# Mutating a minibinder against FliW

The target is the flagellar assembly protein FliW from Brevibacillus: MMVQEKQNVSAPAASTVRFLREIPGFAGIHFYNIYEPAEGTPFYRLIPDREEFSFLLLHTFDYFKEYDFELPKHEQDLLQLIDESKILVFSIVNWGNGLKEATVNLKAPIVVNPENGTALQIIIDTEDYQVKEPLLPAIMKSR

The starting design is a 69-residue helical minibinder: MSEEELEERLEYYLSFKSEEELEMFIASVIRKNRDDREKLIRYLKIILEKVDNPEVRELIADVLRELSQ

Folding the sequences together gives this model.
């Protein structure tokens, strides 16, 4: 399944998701909530049900409209996706020392099936995208 | 967003929110106005005038510098 902007849906204000595989480094944690923590900001938080940490997320296609990747058949089957399915795509933001230094992990998107509330983080096997894509230029970019 | 709305939202963030949240608000101002360079410059100067935090001031100064090129 080729994932492009047209497969992506608008992110809801909040949703509950179950990760079908653990996020690397966060073993044993599968149930998370995604929500917009501050009105009118471009960010979401991914918060586990039972732990005290969070990830900062970007709704990837809002900032990287030409972003695309192949979702392998195995991951497509795990998520129960078909050709006409709509999905949510997020990227983890590393805030660093502030917005000026913030980066977006475009190499490891989080894919959500909003129909069943399942999620996976995948690794894109391509040279086109990087783990530390600068955020501020993407925010500033004109249409 | 009007200039009045900008000033009201800015005072809220300066009064009640963290530096991180303030910078996230600044990111939204940049994003919403990215296609109107003159308005964005004007809004960023309003923010710069009211913000005391040196790191946030440096962020705004750098963005203003980019918009001048």
């Amino acid at each position: 399944m080729m994932v492009q902007e047209k497969q992506n849906v608008s992110a809801p204000a909040a949703s509950t998701v179950r990760f079908l595989r653990e996020i690397p480094g966060f073993a044993g944690i599968h149930f998370y909530n995604i929500y917009e923590p501050a009105e009118g900001t471009p960010f979401y938080r991914l918060i586990p049900d039972r732990e005290e940490f969070s990830f900062l997320l970007l709704h990837t296609f809002d900032y990287f409209k030409e972003y695309d990747f192949e979702l392998p058949k195995h991951e497509q089957d795990l998520l129960q996706l078909i050709d006409e399915s709509k999905i949510l795509v997020f990227s983890i933001v590393n805030w660093g020392n502030g917005l000026k230094e913030a980066t977006v992990n475009l190499k490891a998107p989080i894919v959500v099936n909003p129909e069943n509330g399942t999620a996976l983080q995948i690794i894109i096997d391509t040279e086109d995208y990087q783990v530390k894509e600068p955020l501020l230029p993407a925010i500033m970019k004109s249409r | 967003m009007s200039e009045e709305e900008l000033e009201e939202r800015l005072e809220y963030y300066l009064s009640f929110k963290s530096e991180e949240e303030l910078e996230m608000f600044i990111a939204s101002v940049i994003r919403k106005n990215r296609d109107d360079r003159e308005k964005l410059i004007r809004y960023l100067k309003i923010i710069l005038e009211k913000v005391d935090n040196p790191e946030v001031r440096e962020l705004i100064a750098d963005v203003l510098r980019e918009l001048s090129q």

The site on FliW includes the E39–F43 loop, R45, D62 and Y63, the W95–K100 stretch and the L136–R143 tail. All structures and binding effects here come from prediction, not experiment. Each step mutates the parent, the best binder design so far.

## Step 1

Problem: What follows from E to K at position 20, V to I at 63 and L to R at 67?

Solution: This variant is expected to be a weaker binder, so the parent stays. Binder E20 forms a salt bridge with target R45, whereas lysine puts like charges together, a plausible cost. Binder I63 also loses contact with target L136, and R67's new hydrogen bond to the target M140 backbone apparently cannot compensate.

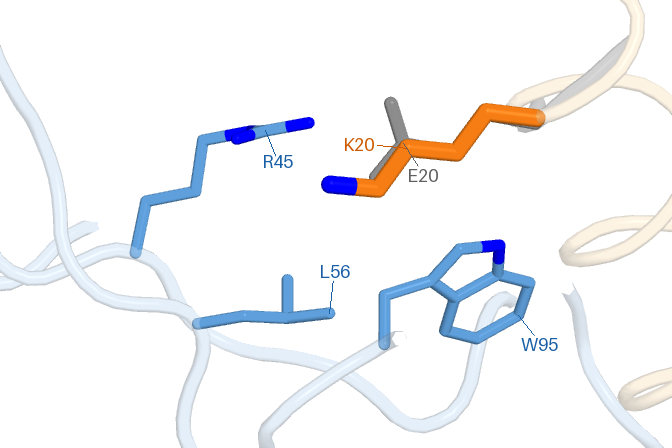
E to K at position 20 near target R45, L56 and W95, with the old side chain gray, the new orange and target residues blue. Dashes in these pictures mark polar contacts in a single prediction; the description keeps to bonds found in a majority of the models.

## Step 2

Problem: How does L to F at position 59 fare?

Solution: It falls far behind in the prediction and is dropped. In helix 4, the leucine rests against target L99 and K100. With phenylalanine the binder cannot be placed reliably, suggesting that a rigid ring fits this spot poorly.

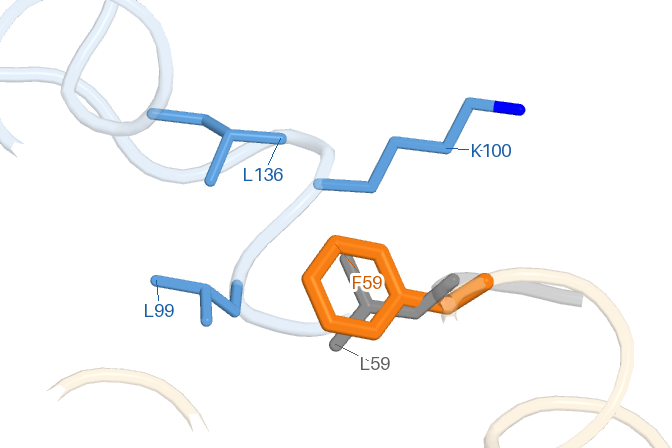
L to F at position 59, with target L99, K100 and L136.

## Step 3

Problem: What about A to P at position 27 with L to F at 59?

Solution: The pair is expected to hurt badly and is discarded. Binder A27 touches target L99 from helix 2, which proline could distort. No dependable complex emerges, but F59 alone does that too, so proline's share is unknown.

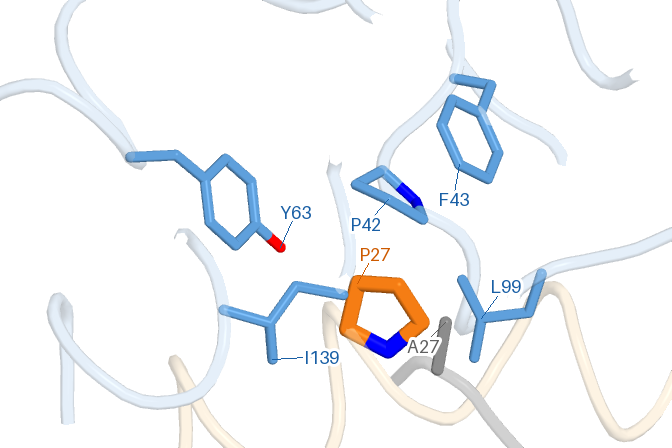
A to P at position 27, with target P42, F43 and L99.

## Step 4

Problem: What comes of Y to R at position 13, E to R at 23 and K to M at 32?

Solution: The modelled interface deteriorates sharply, and the parent stands. Binder E23 lies against target W95 and L99 and hydrogen-bonds to the latter's backbone, while the other two positions only graze FliW. That makes arginine at 23 the likeliest culprit, though the variant's placement is too uncertain to tell.

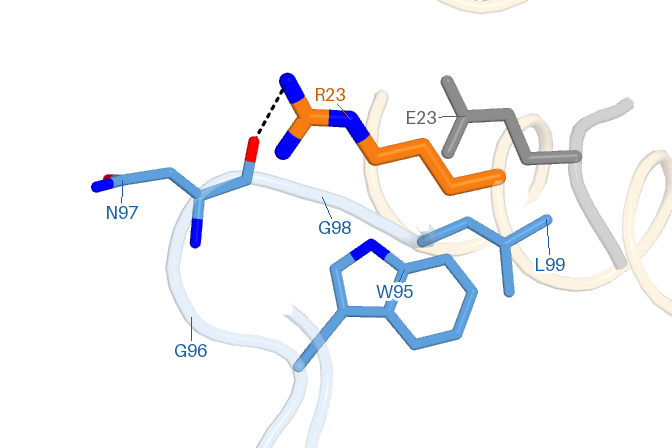
E to R at position 23, with target W95, G98 and L99.

## Step 5

Problem: What do R to L at position 31 and R to P at 34 do?

Solution: The variant is predicted to bind far more weakly and is set aside. Leucine keeps nonpolar contact with target Y63 and I139 but cannot make arginine's hydrogen bonds to the target D62 and A138 backbones. Proline gives up nearly all contact with target M140–R143, and the binder shifts position.

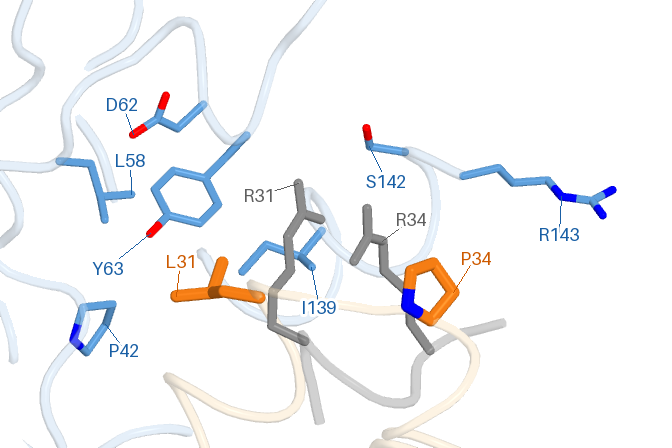
R to L at position 31 and R to P at 34, with target D62, Y63, I139 and R143.

## Step 6

Problem: How do K to E at position 32 and R to I at 34 compare with the parent?

Solution: They come out ahead in the prediction and form the new parent. Isoleucine loses a hydrogen bond to the target K141 backbone, but binder R31 gains one, and I34 still covers target M140–R143. Less positive charge near target R143 may be the benefit, though neither mutation is tested alone.

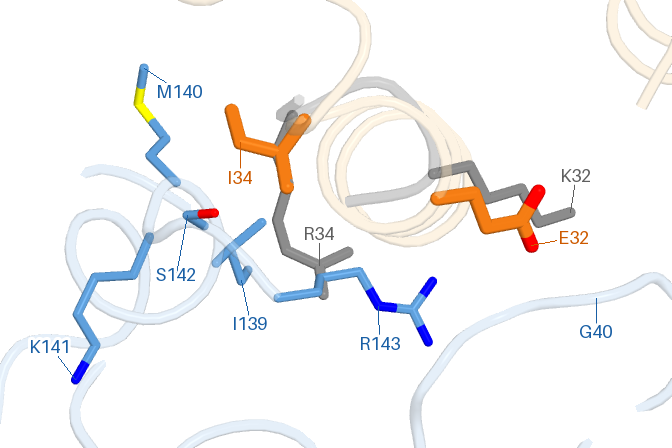
R to I at position 34 and K to E at 32, with target M140, K141 and R143.

## Step 7

Problem: What is the effect of I to M at position 30?

Solution: Much weaker binding is predicted, so isoleucine stays. Methionine keeps the contact with target I139 and adds L136, while binder R9 loses its hydrogen bond to the target E39 backbone. These contacts hardly explain so large a drop.

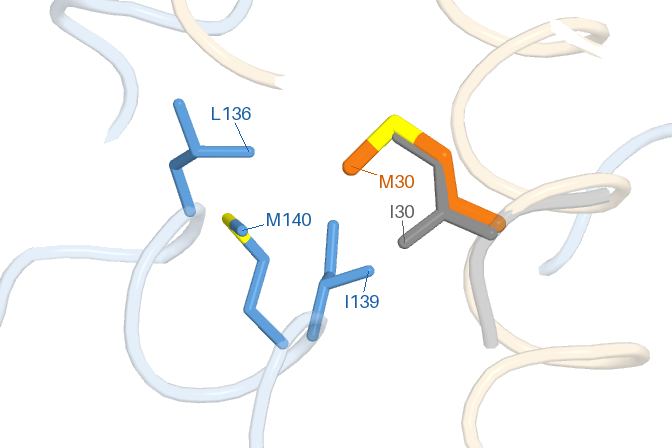
I to M at position 30, with target L136, I139 and M140.

## Step 8

Problem: And E to M at position 20?

Solution: This is expected to help and joins the parent. By now the glutamate touches target W95 without bridging to R45. Methionine keeps that contact, and its nonpolar chain probably suits the ring better than an unpaired charge. Binder I30 also regains contact with target M140.

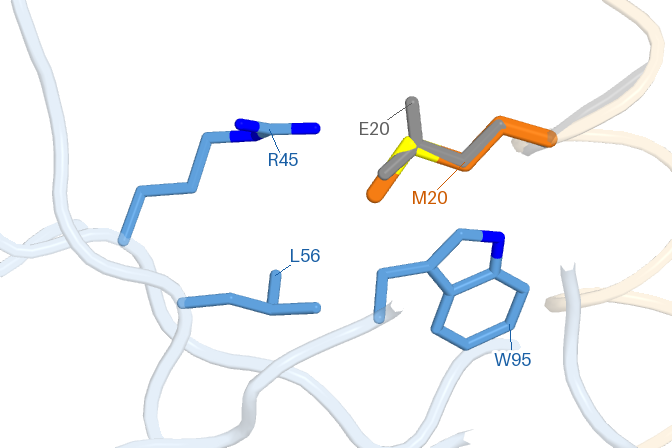
E to M at position 20, with target R45, L56 and W95.

## Step 9

Problem: What happens with S to E at position 28 and E to M at 58?

Solution: The modelled interface deteriorates greatly, and both are dropped. Glutamate at 28 loses serine's hydrogen bond to the target G40 backbone, and methionine cannot keep the salt bridge to target K100. Binder R31 also lets go of the target D62 backbone.

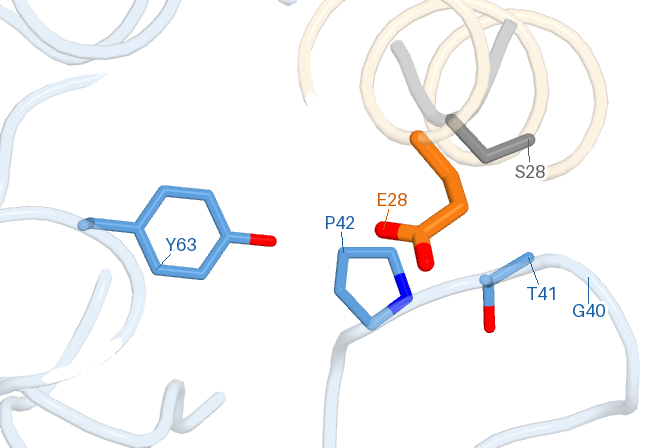
S to E at position 28, with target G40, T41 and P42.

## Step 10

Problem: What about S to E at position 28 with I to L at 34?

Solution: A far weaker binder is expected, leaving the parent unchanged. Leucine touches target M140 but misses K141 and R143. As in step 9, binder R31 loses its bond to target D62, hinting that a charge against the target G40–P42 loop unsettles nearby contacts.

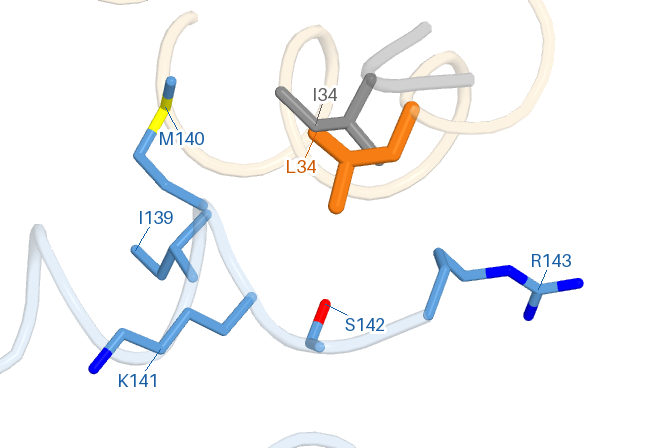
I to L at position 34, with target M140, K141 and R143.

## Step 11

Problem: How do I to Q at position 34 and L to E at 59 fare?

Solution: They land far behind in the prediction and are not kept. Polar groups replace nonpolar ones that lie against the target's M140 and L99, respectively. Either loss could matter, but there is no trustworthy complex to inspect.

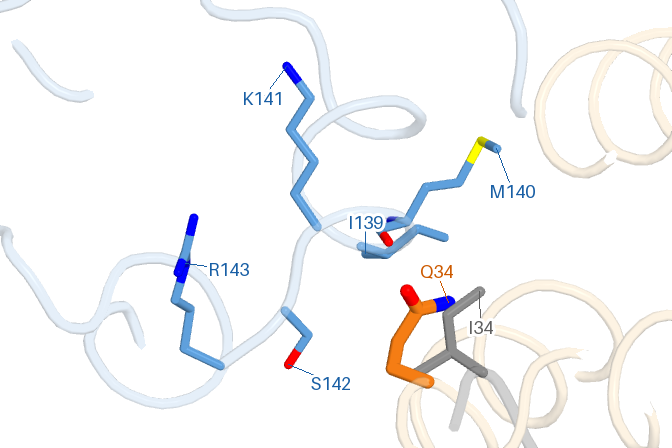
I to Q at position 34, with target M140, K141 and R143.

## Step 12

Problem: What follows from E to K at position 23, R to A at 31 and L to I at 67?

Solution: Predicted binding weakens drastically, so the parent remains. Alanine cannot span target D62, Y63 and the tail as arginine does, position 23 turns positive again, and 67 changes shape beside target M140. The binder's placement becomes unreliable, and blame cannot be divided.

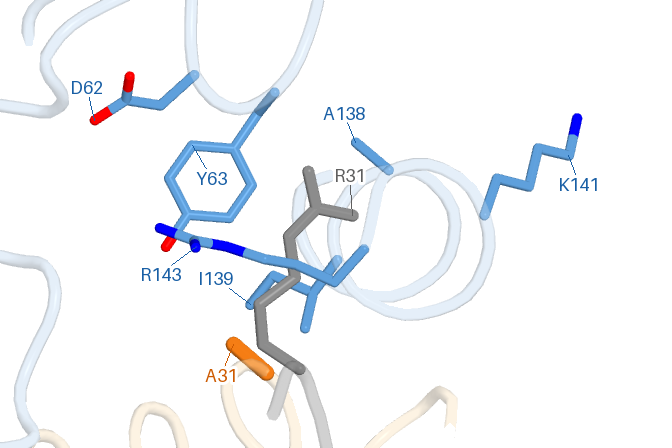
R to A at position 31, with target D62, Y63, I139 and K141.

## Step 13

Problem: What comes of R to K at positions 9 and 31, with L to M at 67?

Solution: The set is expected to hurt and is discarded. Binder K31 still bonds to the target D62 backbone but loses I139, K141 and R143, perhaps for lack of arginine's broad, branched tip. Binder K9 releases target E39, and M67 only brushes target M140.

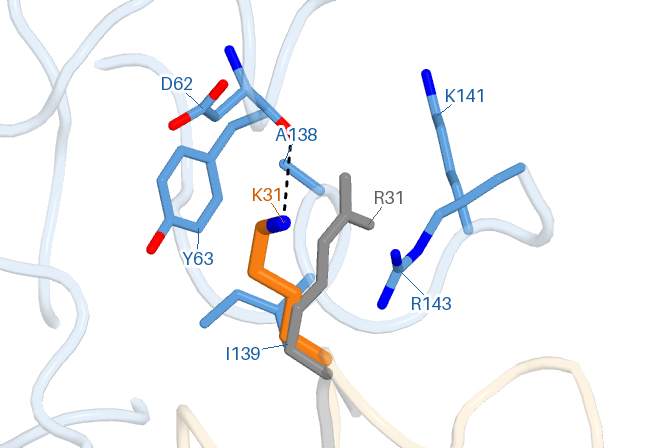
R to K at position 31, with target D62, Y63, I139 and K141.

## Step 14

Problem: What do E to D at position 23, E to V at 32 and E to D at 55 do?

Solution: This variant comes out behind in the prediction and is dropped. Aspartate at 23 keeps the contacts with target W95 and L99, position 32 still skims target R143, and 55 makes no lasting contact. The contacts leave the decline unexplained.

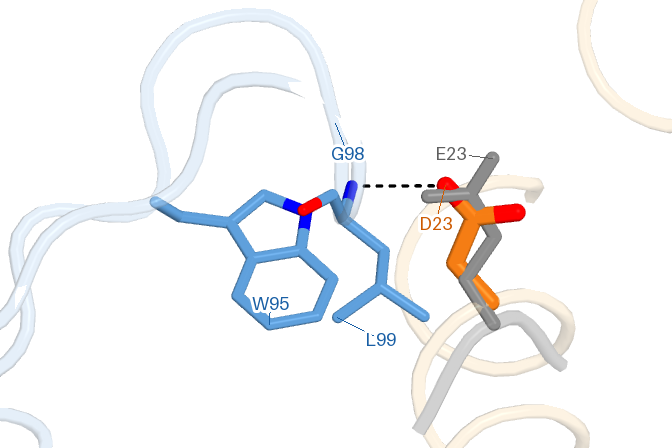
E to D at position 23, with target W95, G98 and L99.

## Step 15

Problem: What about S to K at position 15, S to F at 28 and R to K at 37?

Solution: The design is predicted to bind more tightly and becomes the parent. Phenylalanine gives up serine's hydrogen bond but lays a ring against target G40 and T41, and binder F25 now meets target G40 too. Neither lysine holds a target contact, so the ring is the likely, though not isolated, cause.

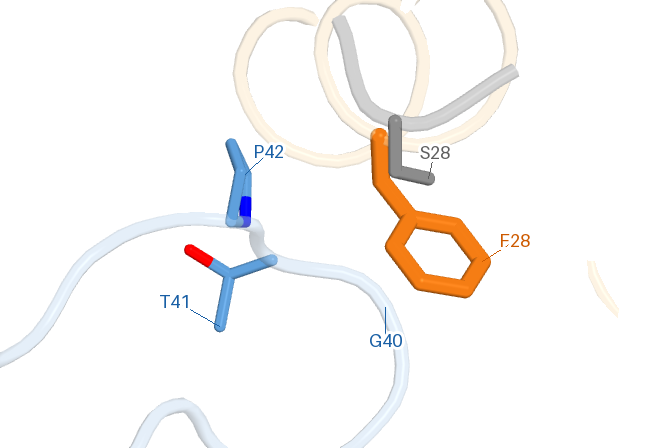
S to F at position 28, with target G40, T41 and P42.

## Step 16

Problem: How do F to A at position 28, E to H at 32 and L to K at 59 fare?

Solution: The modelled interface deteriorates severely, and the parent is retained. Alanine scarcely reaches the target's G40 loop, and histidine loses the salt bridge that binder E32 now makes with target R143. Lysine hydrogen-bonds to the target N97 backbone but abandons L99, while binder E58 loses its bridge to target K100.

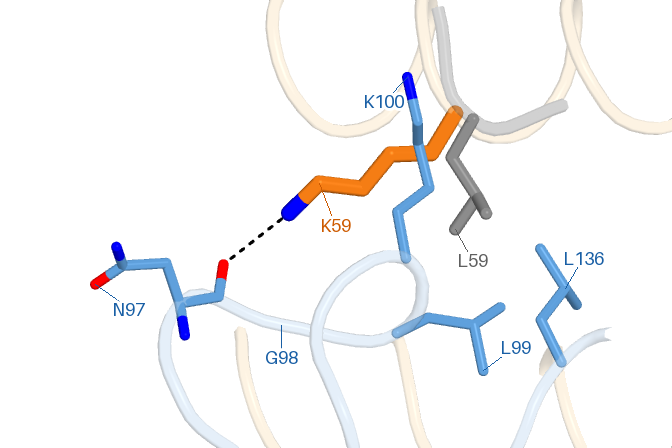
L to K at position 59, with target N97, L99 and K100.

## The final design

The best design carries the mutations from steps 6, 8 and 15. It is predicted to bind far more tightly than the start, with a confidently modelled interface: MSEEELEERLEYYLKFKSEMELEMFIAFVIRENIDDKEKLIRYLKIILEKVDNPEVRELIADVLRELSQ

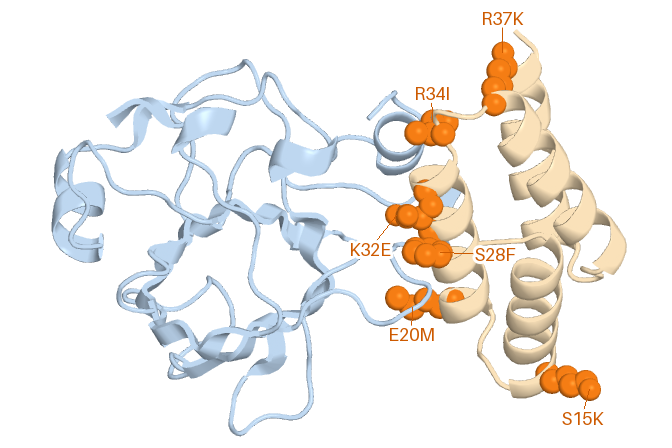
The final complex, with the target pale blue, the binder pale orange and side chains that differ from the start as orange spheres.

## What FliW wants from a binder

The predictions favor nonpolar contacts along binder helices 2 and 4. Single mutations give the clearest evidence: methionine over glutamate at 20 against target W95, isoleucine over methionine at 30 against I139, and leucine over phenylalanine at 59 against L99.

Combined mutations suggest phenylalanine at 28 on the target's G40 loop, isoleucine at 34 along its tail, and arginine at 31 linking its D62 and K141 backbones. In the model, binder E23 bonds to the target L99 backbone, E32 pairs with target R143, and binder E58 and D62 pair with target K100.

The predictions lean against positive charge at binder positions 20 and 23, glutamate at 28, any charge at 59, and proline at 34, though each appears only alongside other mutations.